# Substitutions in a nanobody designed against a bacterial DUF721 domain-containing protein

Target sequence: MKQLGEIIRATLKELGIEKPIQQYEALVVWPKVAGEKIAAVTEPRHIINGKLFIKVHNAAWRNELIFHRSELIRKMNQQIGRTVVREIILI

Starting nanobody, numbered sequentially along the chain: QVQLVETGGGLVQTGGSLRLSCKASGRTFGLLTMGWFRQAPGKERDFVAKIYVKVGVATYADSVKGRFTISRDNASNMVYLLMNNLKPEDTAVYYCAATKIIRIGGGGLSVPDYWGQGTQVTVSS

The predicted pose of the binder on its target:
Amino acid sequence: MKQLGEIIRATLKELGIEKPIQQYEALVVWPKVAGEKIAAVTEPRHIINGKLFIKVHNAAWRNELIFHRSELIRKMNQQIGRTVVREIILI
Amino acid sequence: QVQLVETGGGLVQTGGSLRLSCKASGRTFGLLTMGWFRQAPGKERDFVAKIYVKVGVATYADSVKGRFTISRDNASNMVYLLMNNLKPEDTAVYYCAATKIIRIGGGGLSVPDYWGQGTQVTVSS
């Protein structure tokens, strides 16, 4: 007889909940890494398979952020302590 | 589903203060940000302030920096906007807004994910 805890954990994994939760650290740390100015004009939307989707509300900042994505990725992964973010998608 | 309800709007004189409150209810686990936008007649909805609820980082529009303070009571899912030194240009409908960590559905241009009904703030001369 399987223990109930094992059944629950297996069910959550089958539904794909465990993996997306582990990546959500990127959404949480975004304002710390990006700083106040960028955090004010952006909204982290979601992260899927290492792709962090960031809505940018200011056109000038959207153009600026294109050139800073690699640095932001490095800083985010350093803050998290693992490679979680592989791409930043500006939307 | 998250429901946002604003309170605390009203009429105040120039230089005065007002505190808005917003309560989040429903499925509130996984909230990432809560904050405020405002819309004056004939204008687009403008960002005022938001707080990243997990790490406590608050950000502000330049026009309100130093005058407005956003805060959150984590236990109650309440967000407050303390507005000091109010000016006639602050007159608007103020909307509470929120985003969640997990987002299901389309990623249109509309952000945040949830909006309140709005509360009127009027600053008289």
């Amino acid at each position: 007889m399987k223990q109930l805890g094992e059944i629950i954990r297996a069910t959550l994994k089958e539904l794909g909940i465990e993996k997306p939760i582990q990546q959500y650290e990127a959404l949480v740390v975004w304002p710390k890494v990006a700083g106040e100015k960028i955090a004010a004009v952006t909204e982290p939307r979601h992260i899927i398979n290492g792709k962090l989707f960031i809505k940018v509300h200011n056109a000038a900042w959207r153009n600026e952020l294109i050139f800073h994505r690699s640095e932001l990725i490095r800083k985010m992964n350093q803050q998290i302590g693992r490679t979680v973010v592989r791409e930043i998608i500006l939307i | 589903q998250v429901q946002l309800v604003e309170t605390g709007g009203g009429l105040v004189q120039t230089g005065g203060s007002l505190r808005l409150s917003c309560k989040a209810s429903g499925r509130t686990f996984g909230l990432l940000t809560m904050g405020w936008f405002r819309q004056a007649p004939g204008k687009e909805r403008d960002f005022v302030a938001k707080i990243y609820v997990k790490v406590g980082v608050a950000t502000y529009a330049d026009s309100v920096k130093g005058r407005f303070t956003i805060s959150r009571d984590n236990a109650s899912n309440m967000v407050y906007l303390l507005m000091n030194n109010l000016k006639p240009e602050d007159t608007a409908v103020y909307y509470c807004a929120a985003t969640k960590i997990i987002r299901i559905g389309g990623g249109g241009l509309s952000v945040p994910d949830y909006w309140g009904q709005g509360t009127q703030v009027t600053v008289s001369s």

All structures and effects on binding described here are computed estimates, untested by experiment.

## 1. V55G and T99M

How does the V55G, T99M variant compare with the starting design in affinity? It is predicted to fall far short. In the starting binder, V55 in CDR2 rests against target V28, and T99 in CDR3 hydrogen-bonds to target E43. Glycine removes a greasy side chain and methionine a hydroxyl. The variant finds no reliable placement, and either substitution could be responsible.

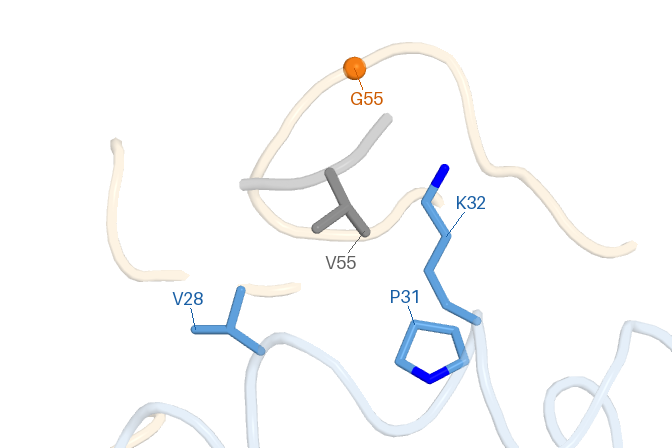
V55G laid onto the earlier pose near target V28, P31 and K32, with the old side chain gray, the new one orange and target residues blue. Throughout, dashed lines are the polar contacts of just the one model drawn; the description keeps to bonds found in a majority of the models.

## 2. T59D and S110K

Were the binder to carry T59D and S110K, how would it fare? Likely far worse, with no dependable binding pose. CDR2's T59 lies against target A39 and A40, while CDR3's S110 grazes target R45. A charge beside the alanines, or a lysine beside the arginine, could each be unfavorable.

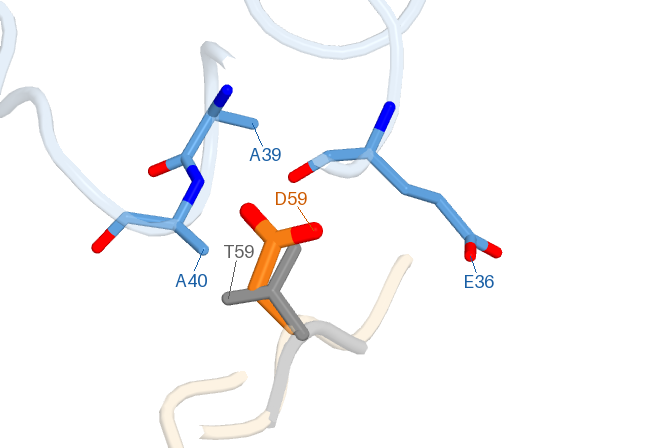
T59D laid onto the earlier pose near target E36, A39 and A40.

## 3. A58P, T99K, G106N and G108D

Which way does affinity move with A58P, T99K, G106N and G108D? Upward, by prediction, and this variant becomes the current lead. Binder K99 replaces a hydrogen bond to target E43 with a salt bridge, and P58 in CDR2 settles against target E36. In CDR3, N106 and D108 make no lasting contact.

The pose shifts, bringing binder L109 against target R45, while binder K50, Y52 and residue 108 lose hydrogen bonds. No single substitution can take the credit.

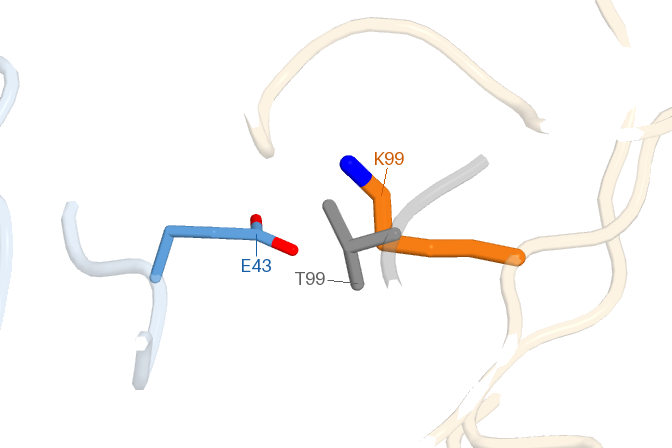
T99K beside target E43.

## 4. K54V

How does the K54V variant measure up to the current lead? It is predicted to bind more weakly. Both lysine and valine at this CDR2 position touch target V28, so the contacts leave the loss unexplained.

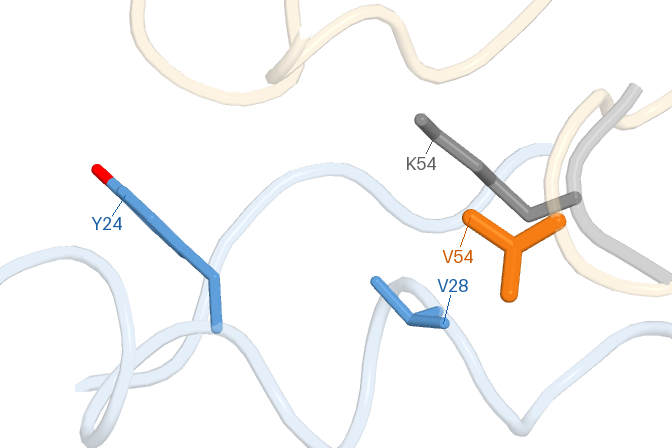
K54V near target Y24 and V28.

## 5. L109I and P112E

How would a binder with L109I and P112E in CDR3 fare? Likely far better, and it takes over as the current lead. The pose shifts again. Where L109 touched target R45, I109 nestles among target Q23, Y24, L27 and I47, a largely hydrophobic pocket, and pairs its backbone with I47. Binder K50 regains its hydrogen bonds to the backbone of target A39 and T42. Position 112 has no persistent contact before or after, though removing proline may free the loop to rearrange.

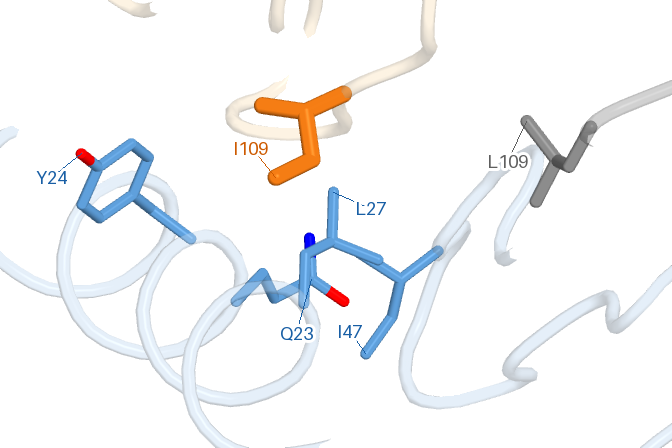
L109I near target Q23, Y24, L27 and I47, with the old binder laid onto the new pose.

## 6. G107F and V111G

Where do G107F and V111G send affinity? Sharply downward in the model. Binder F107 keeps its backbone bond to target Q23 and leans on target K19, but binder N106 and D108 lose their bonds to that lysine. G111 retains backbone pairing with target R45 without valine's packing. Crowding and lost packing are both plausible causes.

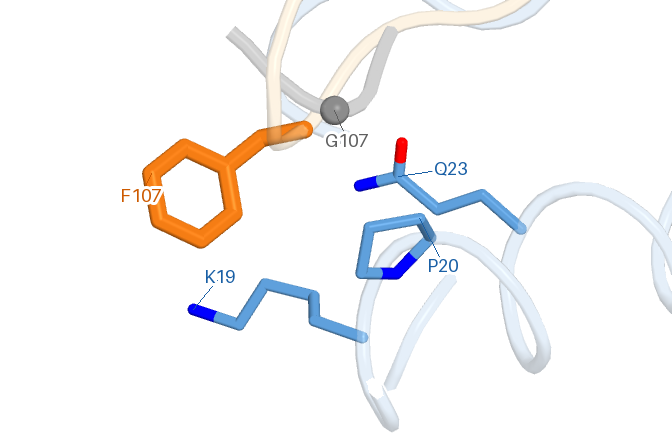
G107F near target K19, P20 and Q23.

## 7. L32G, I101Q, G107L and D113A

How does the L32G, I101Q, G107L, D113A variant compare? It is predicted to trail far behind, with no trustworthy pose. In the current lead, CDR1's L32 touches target L27, and CDR3's I101 covers target Y24 and L27. Glycine and polar glutamine probably cover this greasy surface poorly. However, the variant also adds bulk at binder 107 and removes binder D113's salt bridge to target R45, so the cause is unresolved.

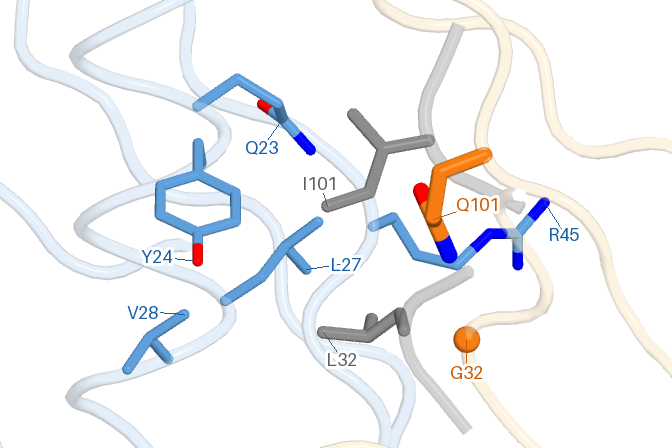
I101Q and L32G near target Y24, L27 and V28.

## 8. V57Q

Were CDR2 to carry V57Q, how would the binder do? Likely on par with the current lead, which stays. Glutamine keeps valine's packing on target P31 and adds a hydrogen bond to its backbone. Framework K65 gains a salt bridge to target E36, while binder V55 leaves target K32. Added polar contacts need not bring a net gain.

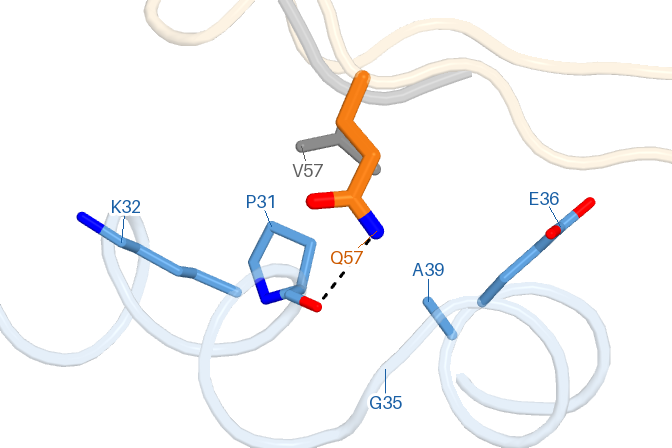
V57Q near target P31, K32 and E36.

## 9. L32W

Which direction does affinity take with L32W? The prediction is steeply downward. Tryptophan keeps leucine's contact with target L27 and reaches target P44, but binder K54 comes off target V28 and binder T59 off target E36. The large ring may nudge neighboring CDR2 out of place.

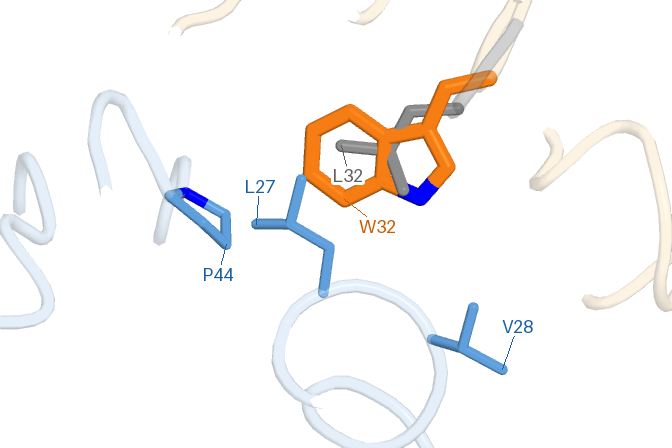
L32W near target L27, V28 and P44.

## 10. I109L

How does the I109L variant stand against the current lead? It is predicted to outperform it and is carried forward. Leucine keeps the same pocket contacts and backbone pairing with target I47, while binder L32 slips off target L27. The contacts do not explain the gain, though leucine's branching may fit better.

This design differs from variant 3 only by P112E, so the advance since then traces to a residue with no steady target contact of its own.

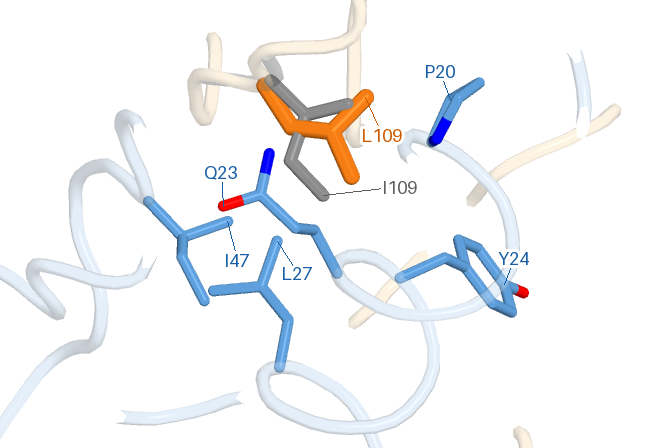
I109L among target Q23, Y24, L27 and I47.

## 11. L109P

How would the binder fare with L109P? Likely far worse. Proline keeps leucine's partners, but the preceding stretch of CDR3 lets go: R103 of target P20, I104 of target I48, and N106 of target K19. Its rigid ring probably distorts the loop.

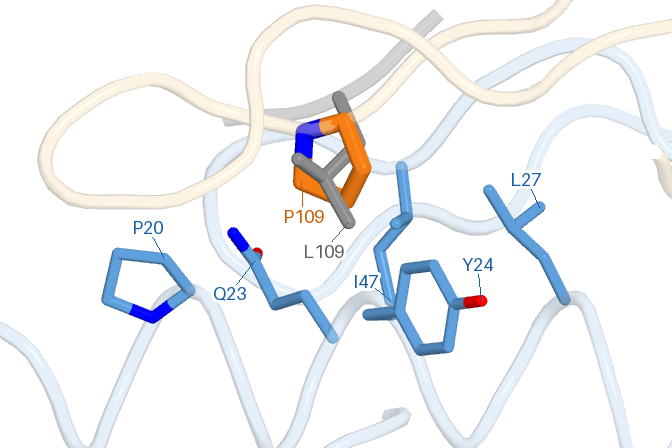
L109P among target Q23, Y24, L27 and I47.

## 12. Y52F, I104L, G107D and D113V

What happens to affinity with Y52F, I104L, G107D and D113V? Predicted affinity drops steeply. CDR2's F52 extends tyrosine's packing from target P31 to A39 and P44, but binder L104 loses target I48 and V113 cannot bridge to target R45. Binder D107 presses on target K19 as N106 and D108 lose their bonds to it. This echoes G107F and casts suspicion on side chains at 107, without isolating the cause.

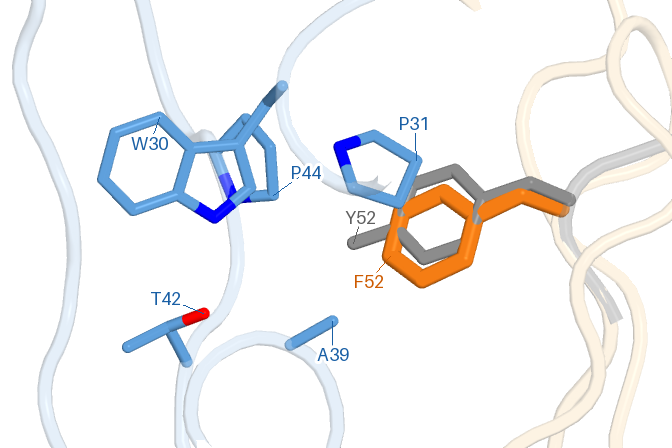
Y52F near target P31, A39 and P44.

## 13. D108G

How does the D108G variant compare in affinity? It is predicted to fall short. In the current lead, binder D108 forms a salt bridge with target K19, hydrogen-bonds to target Q23 and the N49 backbone, and rests on target I48. Glycine only brushes this site, and binder I104 and N106 lose contacts too. The aspartate appears to anchor the loop.

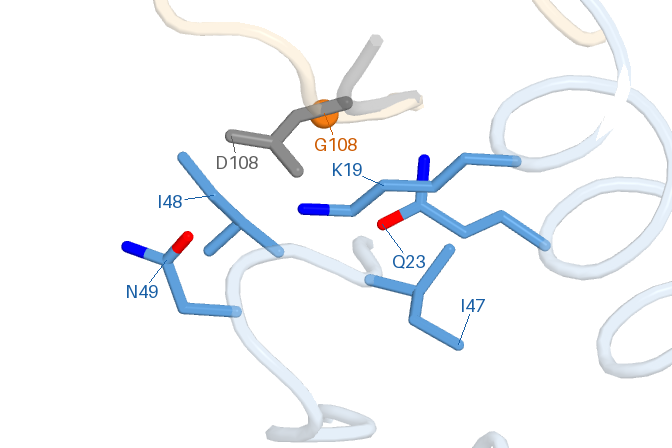
D108G near target K19, Q23, I48 and N49.

## 14. P58D and R103K

If the binder carried P58D and R103K, how would it do? Likely about the same, so the current lead stands. Binder position 58 only skims target E36 either way, and K103 gives up arginine's packing on target P20. Both positions seem peripheral.

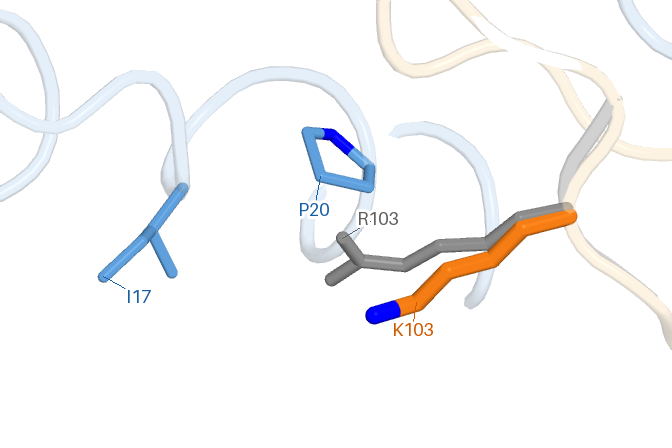
R103K near target I17 and P20.

## 15. N106D and D113S

Which way does affinity go with N106D and D113S? It stays roughly put in the model, and neither substitution is kept. Binder 106 bonds to target K19 through its backbone, which aspartate does as well as asparagine. S113 forfeits the salt bridge to target R45, suggesting that this bridge is dispensable, unless D106 compensates.

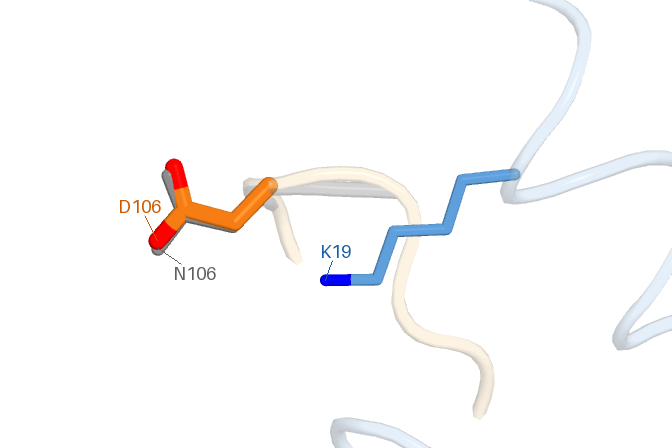
N106D beside target K19.

## 16. K99T and D108G

How does the K99T, D108G variant rate against the current lead? It is predicted to be weaker. Binder T99 loses the salt bridge to target E43, but also removes a positive charge near target R45. G108 again gives up the bonds to target K19, Q23 and N49. Since D108G alone already costs predicted affinity, the lysine's worth remains unclear.

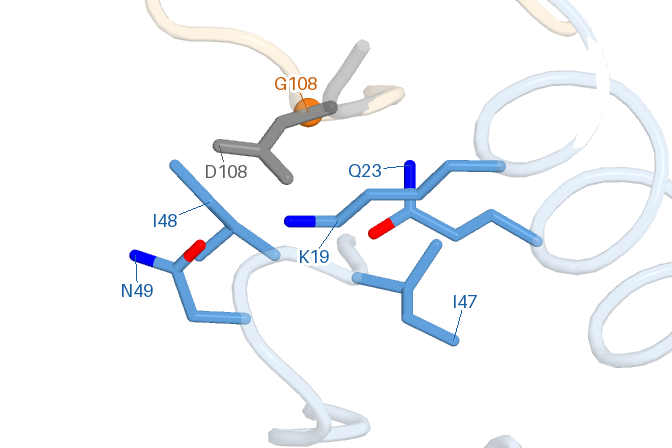
D108G near target K19, Q23, I47 and N49.

## 17. V55I

Were the binder to carry V55I, how would it fare? Likely level with the current lead, which is retained. The larger side chain moves from target K32 to P31, which binder V57 vacates, apparently trading one contact for another.

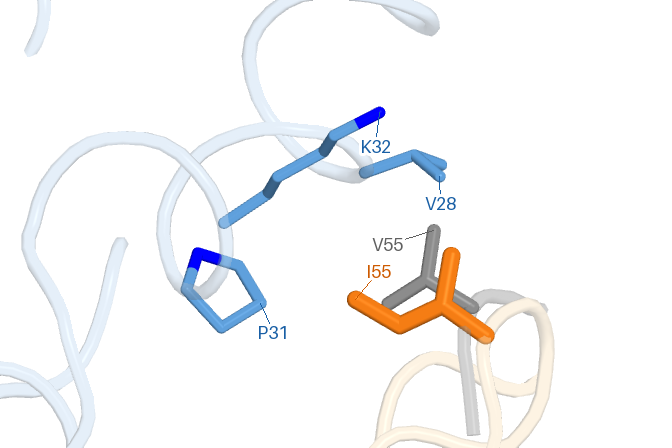
V55I near target V28, P31 and K32.

## 18. K54W and L109R

Where does affinity move with K54W and L109R? Far downward, as modeled. Binder W54 spreads beyond target V28 onto T11, L12 and Y24. Binder R109 keeps the pairing with target I47 but loses target Q23 and L27, and the loop's bonds to target K19 break. Arginine probably suits the hydrophobic pocket poorly, though tryptophan may share the blame.

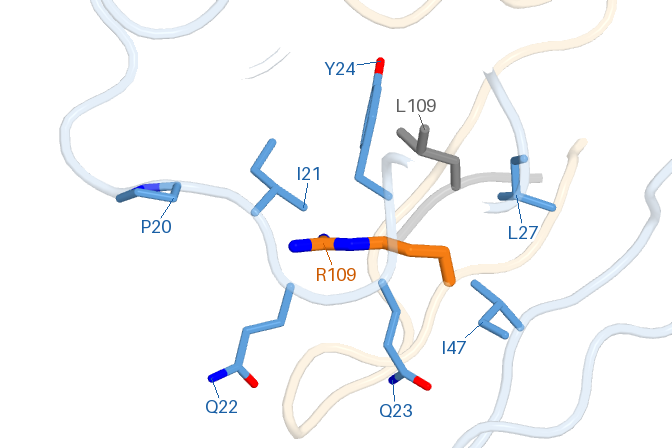
L109R near target I21, Y24, L27 and I47.

## 19. G107P and D108G

How does the G107P, D108G variant compare? It is predicted to lag behind the current lead. Binder P107 trades a backbone bond to target Q23 for packing on target N49, and G108 again lacks the aspartate's polar bonds. Losing D108 may be explanation enough.

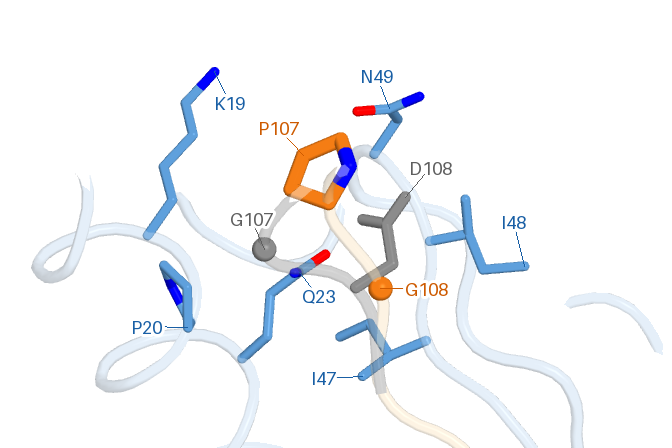
D108G and G107P near target K19, Q23, I48 and N49.

## What this target wants from a binder

The best design is variant 10, which carries A58P, T99K, G106N, G108D and P112E. It has a confidently modeled interface and is predicted to bind far better than the starting nanobody.

Its sequence is: QVQLVETGGGLVQTGGSLRLSCKASGRTFGLLTMGWFRQAPGKERDFVAKIYVKVGVPTYADSVKGRFTISRDNASNMVYLLMNNLKPEDTAVYYCAAKKIIRIGNGDLSVEDYWGQGTQVTVSS

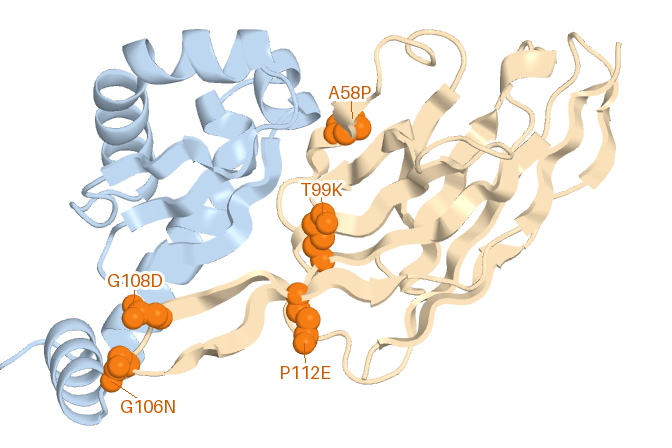
The final complex, with the target pale blue, the binder pale orange and side chains that differ from the start as orange spheres.

The predictions favor a CDR3 whose backbone pairs with the target strand at R45 and I47. They prefer leucine at binder 109 for the pocket of target Q23, Y24, L27 and I47, aspartate at 108 facing target K19, and glutamate over proline at 112. Less directly, they support glycine at 107, valine at 111, and hydrophobic I101 over target Y24 and L27. Binder K99 complements target E43, though its own contribution is uncertain.

Outside CDR3, the models favor leucine at binder 32 and lysine at 54, both against target V28, and the best design holds the backbone of target A39 and T42 with binder K50. Binder 55, 57, 58, 103, 106 and 113 tolerate at least some change. The predictions argue against tryptophan at 32, valine at 54, glycine at 108, and proline or probably arginine at 109. They also caution against bulky additions that gain a local contact while loosening the loop's hold on target K19.